A binder for this site on a YceI family protein from the Terrabacteria group had to cover a surface built largely from β-strands and their connecting loops. Isoleucines, leucines and prolines lay there beside serine hydroxyls and backbone groups. The chemical problem was to bury the nonpolar side chains while leaving partners for any polar groups cut off from water. All structures and effects reported here were computed, not measured.

Target sequence: MSVEGIWDLSISTPIGRIKAVIDLRREGGVLTGLAHGAGEEVPLGDVVLDSDRLTWHQAITKPLRLNLAFDVTVEGDTMKGTSKAGRLPASKVTGERRAVRAAAER

Starting binder sequence: SERELVRELEDLLRRVESGEISIHDPRVRARLKDVARRIFQVAESVNIALMANYFYLYLEELDQ

Computed backbone of the complex, before any changes:
Amino acid sequence: MSVEGIWDLSISTPIGRIKAVIDLRREGGVLTGLAHGAGEEVPLGDVVLDSDRLTWHQAITKPLRLNLAFDVTVEGDTMKGTSKAGRLPASKVTGERRAVRAAAER
Amino acid sequence: SERELVRELEDLLRRVESGEISIHDPRVRARLKDVARRIFQVAESVNIALMANYFYLYLEELDQ
């Protein structure tokens, strides 16, 4: 199963919807990723793929320290699952992988 | 503005930490939730929006 690519995520919360972008890569058999936001790229932590289950962490340090756990199931170019901070209620996550053909048009 | 609201949140949190106001006071929690919602609405940074979301959820759990 291939999960590499740029993913557009939507996170549904009780107070609204958050749009995010992650870039998943495999280098030398190692799965890593970057989160894009506010003109920065932040490394994803502990990216693990087990069958169709993909998990990773994102650290937030300001204004509050939070460690977010993402836990999704991947099917083709879609993913669905959750985002959590500790034992708080999960937020629903969906994601779509960007098509490669946009890069080919250069 | 996101920066102004984040500073307001930081100030309230410092006052909680110092004991000037208490997180166990429902009126303090209501104010903190209002600020978190307003941050979420204007957030330009994905990380700030996620922080605001999970801080709001934390306060909701304390209300129960």

The binder was a three-helix protein of 64 residues that met the target mainly through helix 3. Each step mutated the working design, meaning the best one found up to that point, and was judged against it. Mutated positions always belong to the binder.

## Step 1: Position 46

The first mutation was V to I at position 46, in helix 3, where valine rested against target A20. With this change, binding was predicted to go down, and the starting sequence remained the working design. Isoleucine kept A20 and also reached target I11 and F70. Its extra bulk may have fitted awkwardly, since the wider contact brought no gain.

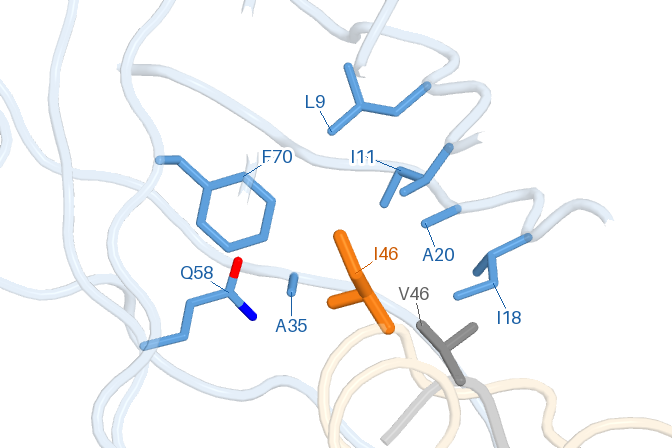
V to I at position 46 is shown near target I11, A20 and F70, with the old side chain gray, the new one orange and target residues blue. Each close-up shows one of several predicted models, with close polar atoms joined by dashes; only those that persist from model to model count as bonds in the text.

## Step 2: Positions 37, 46 and 48

This step combined R to Y at position 37 in helix 2, V to E at position 46, and I to Y at position 48. R37 had grazed target I15, V46 had lain on A20, and I48 had brushed K62 and P63. The modelled complex was likely looser than before, and the mutations were dropped.

Y37 settled onto target I15, E46 stayed on A20, Y48 only skimmed K62, and binder N53 gained contact with target I18. A carboxylate in nonpolar surroundings was a plausible cost, though it was not tested alone.

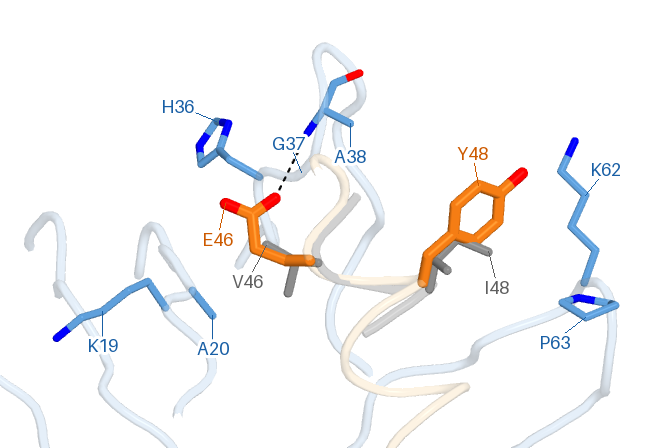
V to E at position 46 and I to Y at position 48 appear with target A20, K62 and P63.

## Step 3: Positions 46 and 58

V to P at position 46 was paired with Y to F at position 58, farther along helix 3. The valine had touched target A20, and the tyrosine target L88. This variant was a stronger predicted binder and became the working design.

P46 lay against target A20 and G37, and F58 kept L88. Binder L50 gained target I11, while binder E61 eased away from target P89. Proline is compact and suits the start of a helix, and phenylalanine offers leucine a ring with no hydroxyl to desolvate. Either could have supplied the gain.

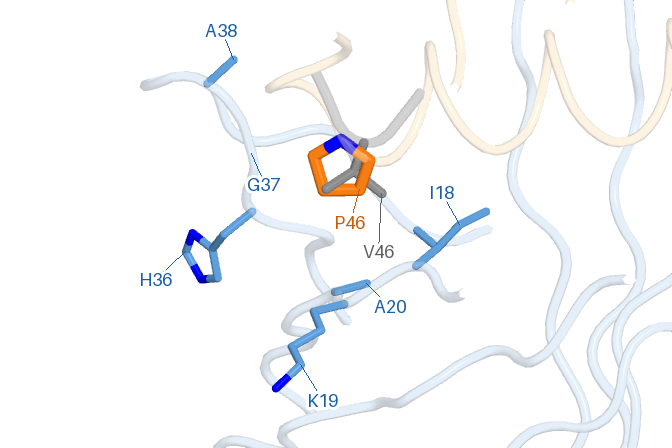
V to P at position 46 is drawn beside target A20 and G37.

## Step 4: Position 40

The next mutation was F to Y at position 40, in helix 2, whose ring covered target I15, G16 and I18. Predicted binding fell sharply, so phenylalanine stayed. Tyrosine formed a hydrogen bond to the backbone of target R17 but lost I18, and binder N53 lost its hydrogen bond to target S91. Accommodating the hydroxyl apparently cost more than the new bond returned.

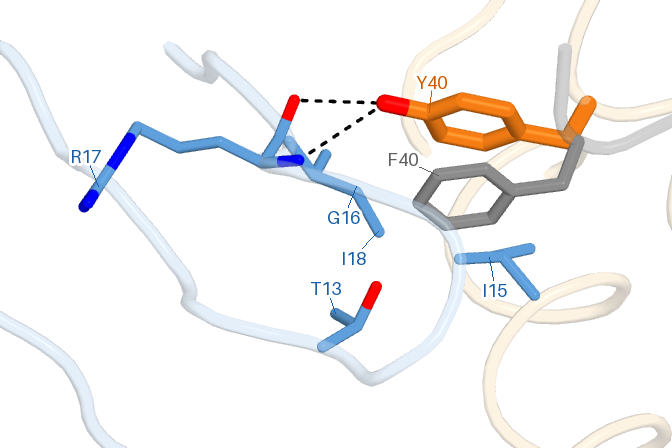
F to Y at position 40 is shown with target I15, G16, R17 and I18.

## Step 5: Position 54

Y to H at position 54 altered a helix 3 residue that packed against target L68, K84, A85 and L88. It also made hydrogen bonds to the side chains of target S83 and S91 and the backbone of S83 and K84. The computed complex was likely much looser, and tyrosine was retained.

Histidine still touched L68, K84 and A85, but L88 and all those hydrogen bonds were lost, even as binder E61 regained target P89. The shorter ring probably could not reach the polar groups that tyrosine served.

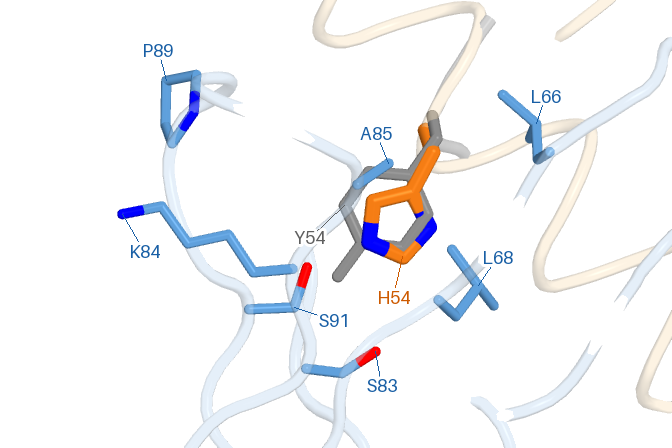
Y to H at position 54 appears among target L68, S83, K84, A85 and S91.

## Step 6: Position 61

E to R at position 61 reversed a charge near the end of helix 3, where glutamate made only glancing contact with target L88 and P89. The variant was predicted to bind about equally well and was not adopted. Arginine formed a hydrogen bond to the backbone of target R87. At the rim of the interface, such a bond probably gained little over bonding to water.

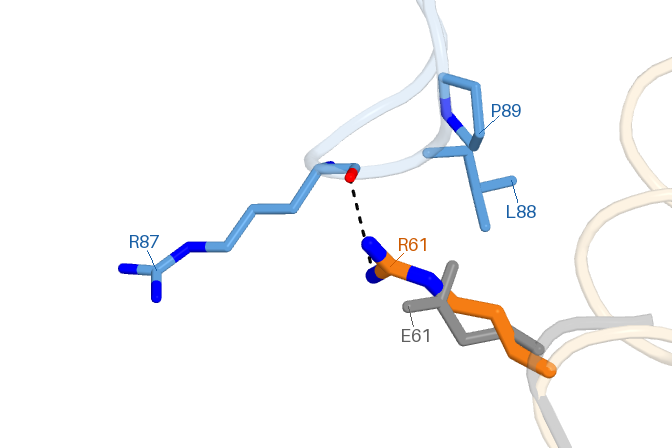
E to R at position 61 is drawn with target R87, L88 and P89.

## Step 7: Position 57

L to A at position 57 shortened a helix 3 side chain that leaned on target P14. Binding was predicted to rise, and the mutation entered the working design. Alanine gave up P14 and barely reached target L88, so the contacts did not explain the gain. Relief of crowding, or alanine's strong preference for helices, may have contributed.

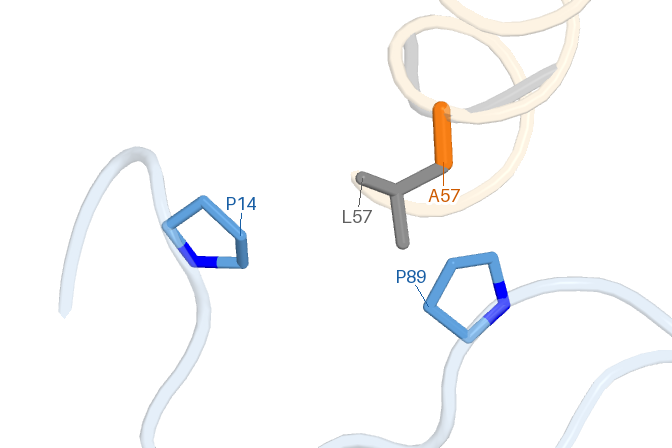
L to A at position 57 is shown near target P14 and P89.

## Step 8: Position 58

F to V at position 58 replaced the ring that rested on target L88. The resulting complex was predicted to be far looser, and F58 was kept. Valine still touched L88, so the partner was unchanged. It presumably covered less of the leucine, and its β-branched shape is also less favorable in a helix.

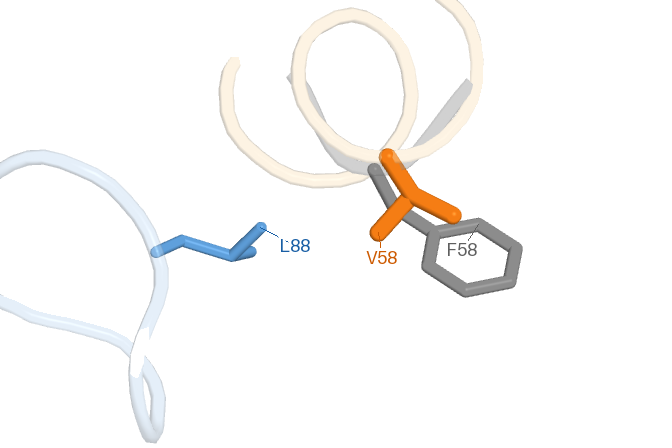
F to V at position 58 appears against target L88.

## Step 9: Position 61

E to K at position 61 again replaced the glutamate that skirted target L88 and P89. This variant was an equally effective binder in the prediction, and the working design stood. Lysine only brushed target R87 and L88. Together with the arginine result, this suggested that charge mattered little at this edge.

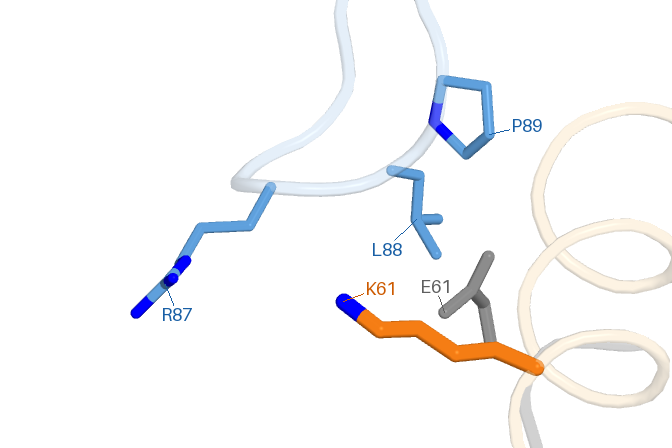
E to K at position 61 is drawn beside target R87, L88 and P89.

## Step 10: Positions 50, 55 and 58

The mutations were L to M at position 50, F to M at position 55, and F to M at position 58. L50 had contacted target I11, I18 and L68, while F55 lay on target L64 and F58 on L88. Predicted binding went down, and none was carried forward.

Each methionine kept its predecessor's partners, but binder L13 lost target L64, and binder N47 lost a hydrogen bond to target Q58. Flexible chains may have held the helix less firmly than leucine and aromatic rings, although no single position could be blamed.

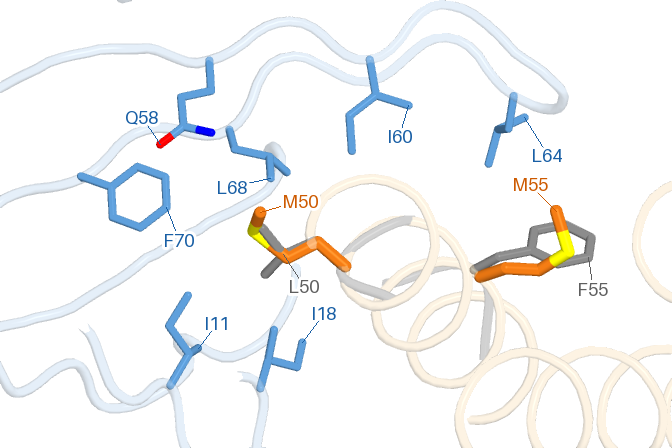
L to M at position 50 and F to M at position 55 are shown with target I11, I18, L64 and L68.

## Step 11: Positions 46 and 58

P to I at position 46 accompanied F to Y at position 58. Proline had sat on target A20 and G37, and phenylalanine on L88. The modelled complex was likely much looser, so both mutations were discarded.

Y58 kept target L88, but I46 touched only A20, and binder L50 lost target I11. The contacts gained in step 3 had thus disappeared. This agreed with the predicted cost of isoleucine in step 1, though tyrosine may have shared responsibility.

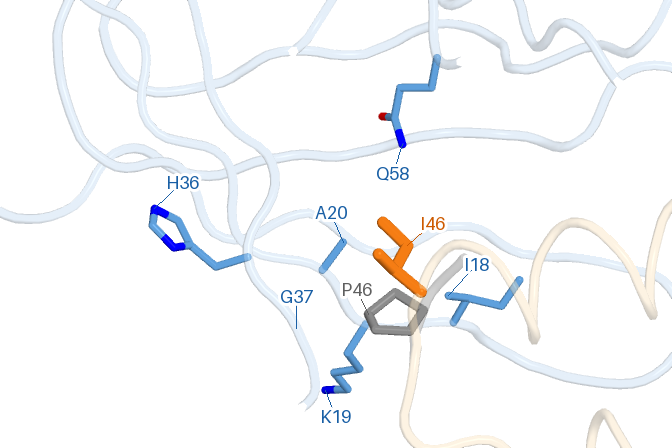
P to I at position 46 appears with target A20 and G37.

## Step 12: Positions 13, 51 and 61

This step joined L to I at position 13 in helix 1, M to F at position 51, and E to K at position 61. L13 had touched target L64, M51 had nestled among I60, P63, L64 and L66, and E61 had grazed L88 and P89. The variant was predicted to bind about as well as the working design and was set aside.

I13 kept target L64, F51 kept its partners except L66, and K61 came near the like charge of target R87. The nonpolar exchanges were probably conservative enough to be tolerated, although opposing effects could have cancelled.

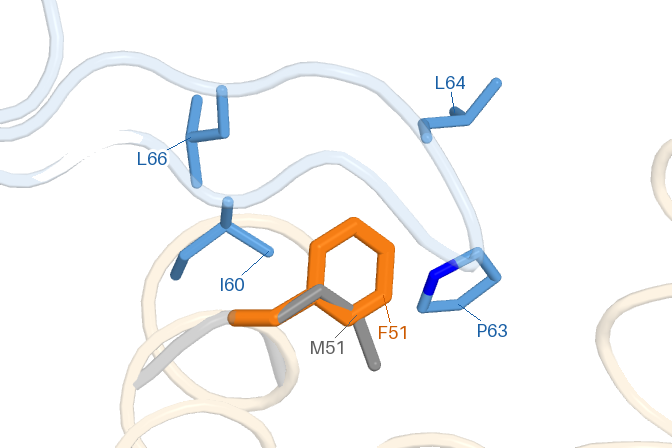
M to F at position 51 is drawn among target I60, P63, L64 and L66.

## Step 13: Positions 47 and 51

N to Q at position 47 was combined with M to F at position 51. Asparagine had made a hydrogen bond to target Q58 and touched I60, while methionine occupied the patch of I60, P63, L64 and L66. Computed binding stayed essentially flat, and neither mutation was kept.

Q47 preserved the bond to Q58 but left I60, and F51 contacted the whole patch. That patch appeared to accept either large nonpolar side chain.

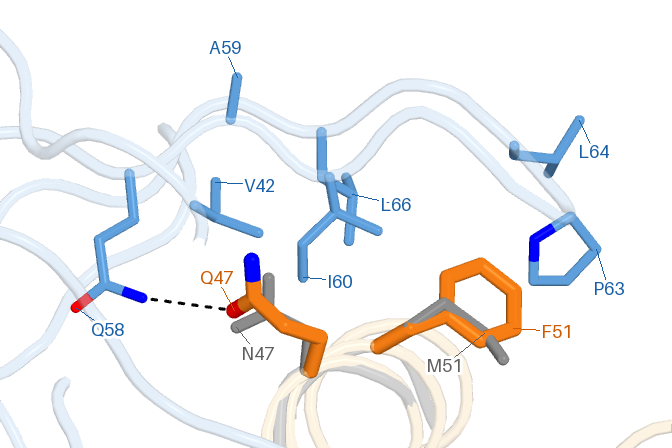
M to F at position 51 and N to Q at position 47 are shown with target Q58, I60, P63, L64 and L66.

## Step 14: Positions 40, 47 and 56

The mutations were F to L at position 40, N to Q at position 47, and Y to H at position 56. F40 had covered target I15, G16 and I18, N47 had engaged Q58 and I60, and Y56 had rested on I15. The complex was predicted to be tighter, and this variant became the working design.

L40 and H56 kept the old partners, while Q47 shifted to target V42 and bonded to the backbone of A59. Binder Q41 gained a hydrogen bond to the backbone of target I15. Binder Y54 gained packing on target S83 and a bond to the backbone of K84, whereas binder N53 lost a bond to target T13. Smaller residues around I15 may have let the helices settle closer, but the credit belonged to the combination.

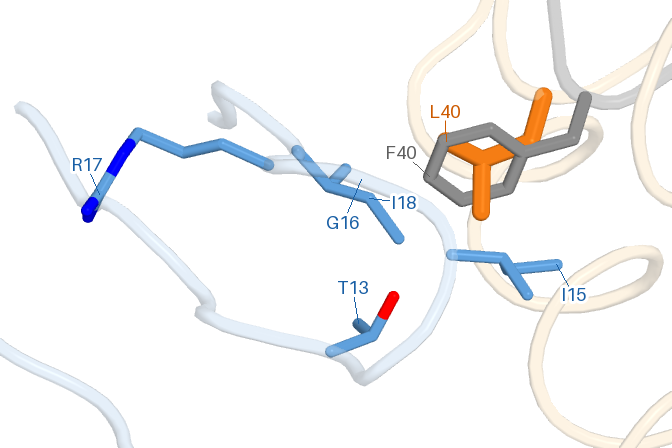
F to L at position 40 appears beside target I15, G16 and I18.

## Step 15: Positions 51 and 61

M to D at position 51 was paired with E to Q at position 61. Methionine had packed among target I60, P63, L64 and L66, while glutamate hardly touched L88 and P89. The variant was a far weaker predicted binder and was rejected. It could not be placed reliably on the target, leaving its contacts unknown. Since position 61 had tolerated other changes, a charge introduced into the nonpolar patch was the likelier cause.

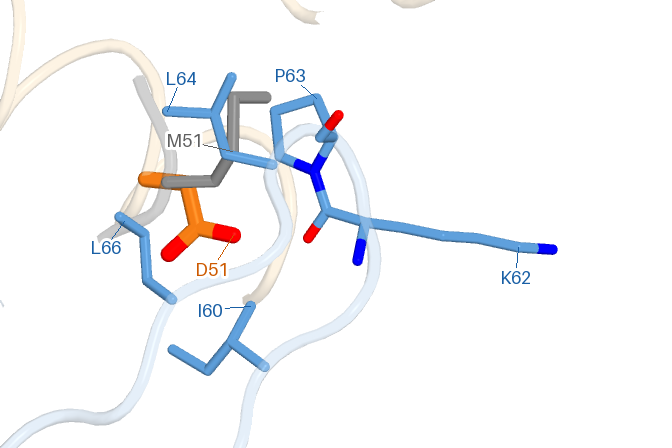
M to D at position 51 is drawn with target I60, P63, L64 and L66.

## Step 16: Positions 46 and 47

P to E at position 46 came with Q to H at position 47. Proline had contacted target A20 and G37, and glutamine V42 and the backbone of A59. Binding was predicted to drop steeply, and the working design was unchanged.

E46 kept target A20 and bonded to the backbone of V21, but H47 only grazed target E40 and I60. Binder L50 lost target I11, and binder Y54 lost its packing on target S83. The pair seemed to unseat helix 3, with neither mutation separable as the cause.

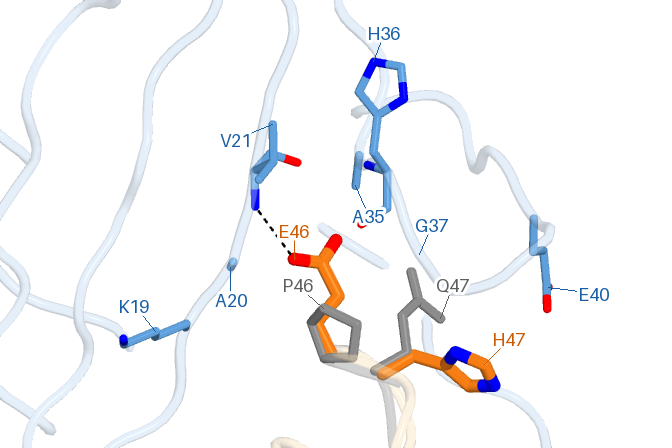
P to E at position 46 and Q to H at position 47 are shown near target A20, V21, G37 and E40.

## Step 17: Position 49

A to S at position 49 added a hydroxyl to a helix 3 residue lying against target I18. The modelled complex was likely looser, so alanine stayed. Serine kept the contact but gained no hydrogen bond to the target. An unpaired hydroxyl beside isoleucine probably carried a desolvation cost.

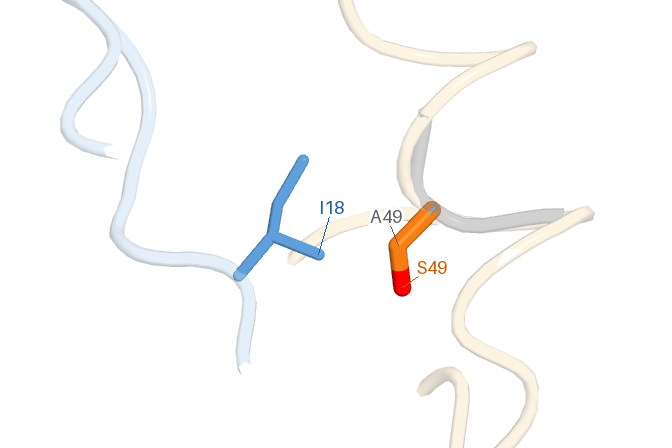
A to S at position 49 appears against target I18.

## Step 18: Positions 40 and 54

L to W at position 40 was combined with Y to L at position 54. Leucine had covered target I15, G16 and I18, while tyrosine packed between L68 and L88 and bonded to S83, K84 and S91. This variant was predicted to be a much weaker binder and was not kept. No dependable binding arrangement emerged. Tryptophan may have been too bulky, and leucine could not supply tyrosine's side-chain hydrogen bonds, so either could have been responsible.

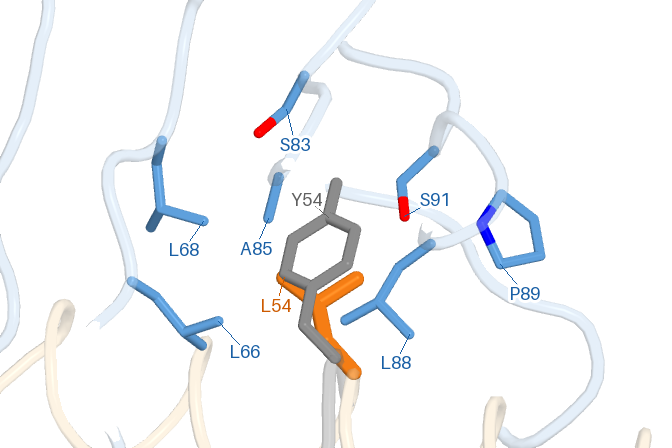
Y to L at position 54 is drawn among target L68, S83, L88 and S91.

## What the target favors

The best design was the one from step 14, carrying L40, P46, Q47, H56, A57 and F58. It was predicted to bind far better than the starting design, with a confidently modelled interface.

Final binder sequence: SERELVRELEDLLRRVESGEISIHDPRVRARLKDVARRILQVAESPQIALMANYFHAFLEELDQ

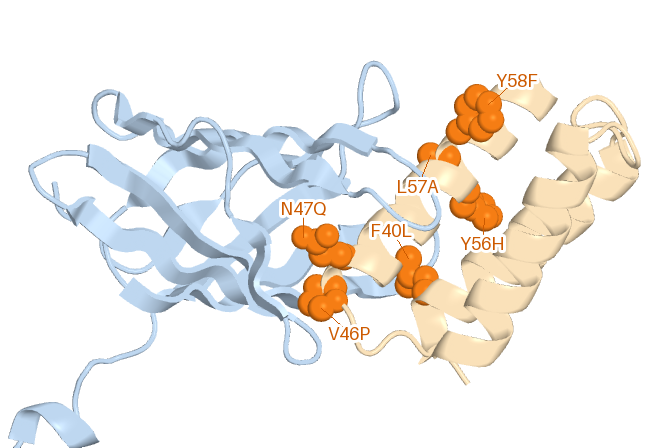
The final complex is shown with the target pale blue, the binder pale orange, and side chains that differ from the start as orange spheres.

The predictions favored a nonpolar face on helix 3, anchored by tyrosine at position 54, which both packed against the target and bonded to its S83, K84 and S91. Around it they favored alanine at 49 against target I18, leucine at 50 against I11, I18 and L68, methionine or phenylalanine at 51 against I60 and the following loop, and phenylalanine at 55 and 58 against L64 and L88. Alanine was preferred to leucine at 57. Proline at 46, and leucine at 40 with glutamine at 47 and histidine at 56, were favored as parts of combinations. Binder Q41 and N53 added hydrogen bonds, helix 1 covered target P63 and L64, and position 61 accepted either charge.

The predictions argued against a hydroxyl at 40 or 49, isoleucine at 46, a shorter replacement for Y54, and valine at 58. Less directly, they disfavored acidic residues at 46 or 51. An added contact or hydrogen bond was not enough to raise predicted binding, and the favored designs preserved both the nonpolar fit and the polar partners of Y54.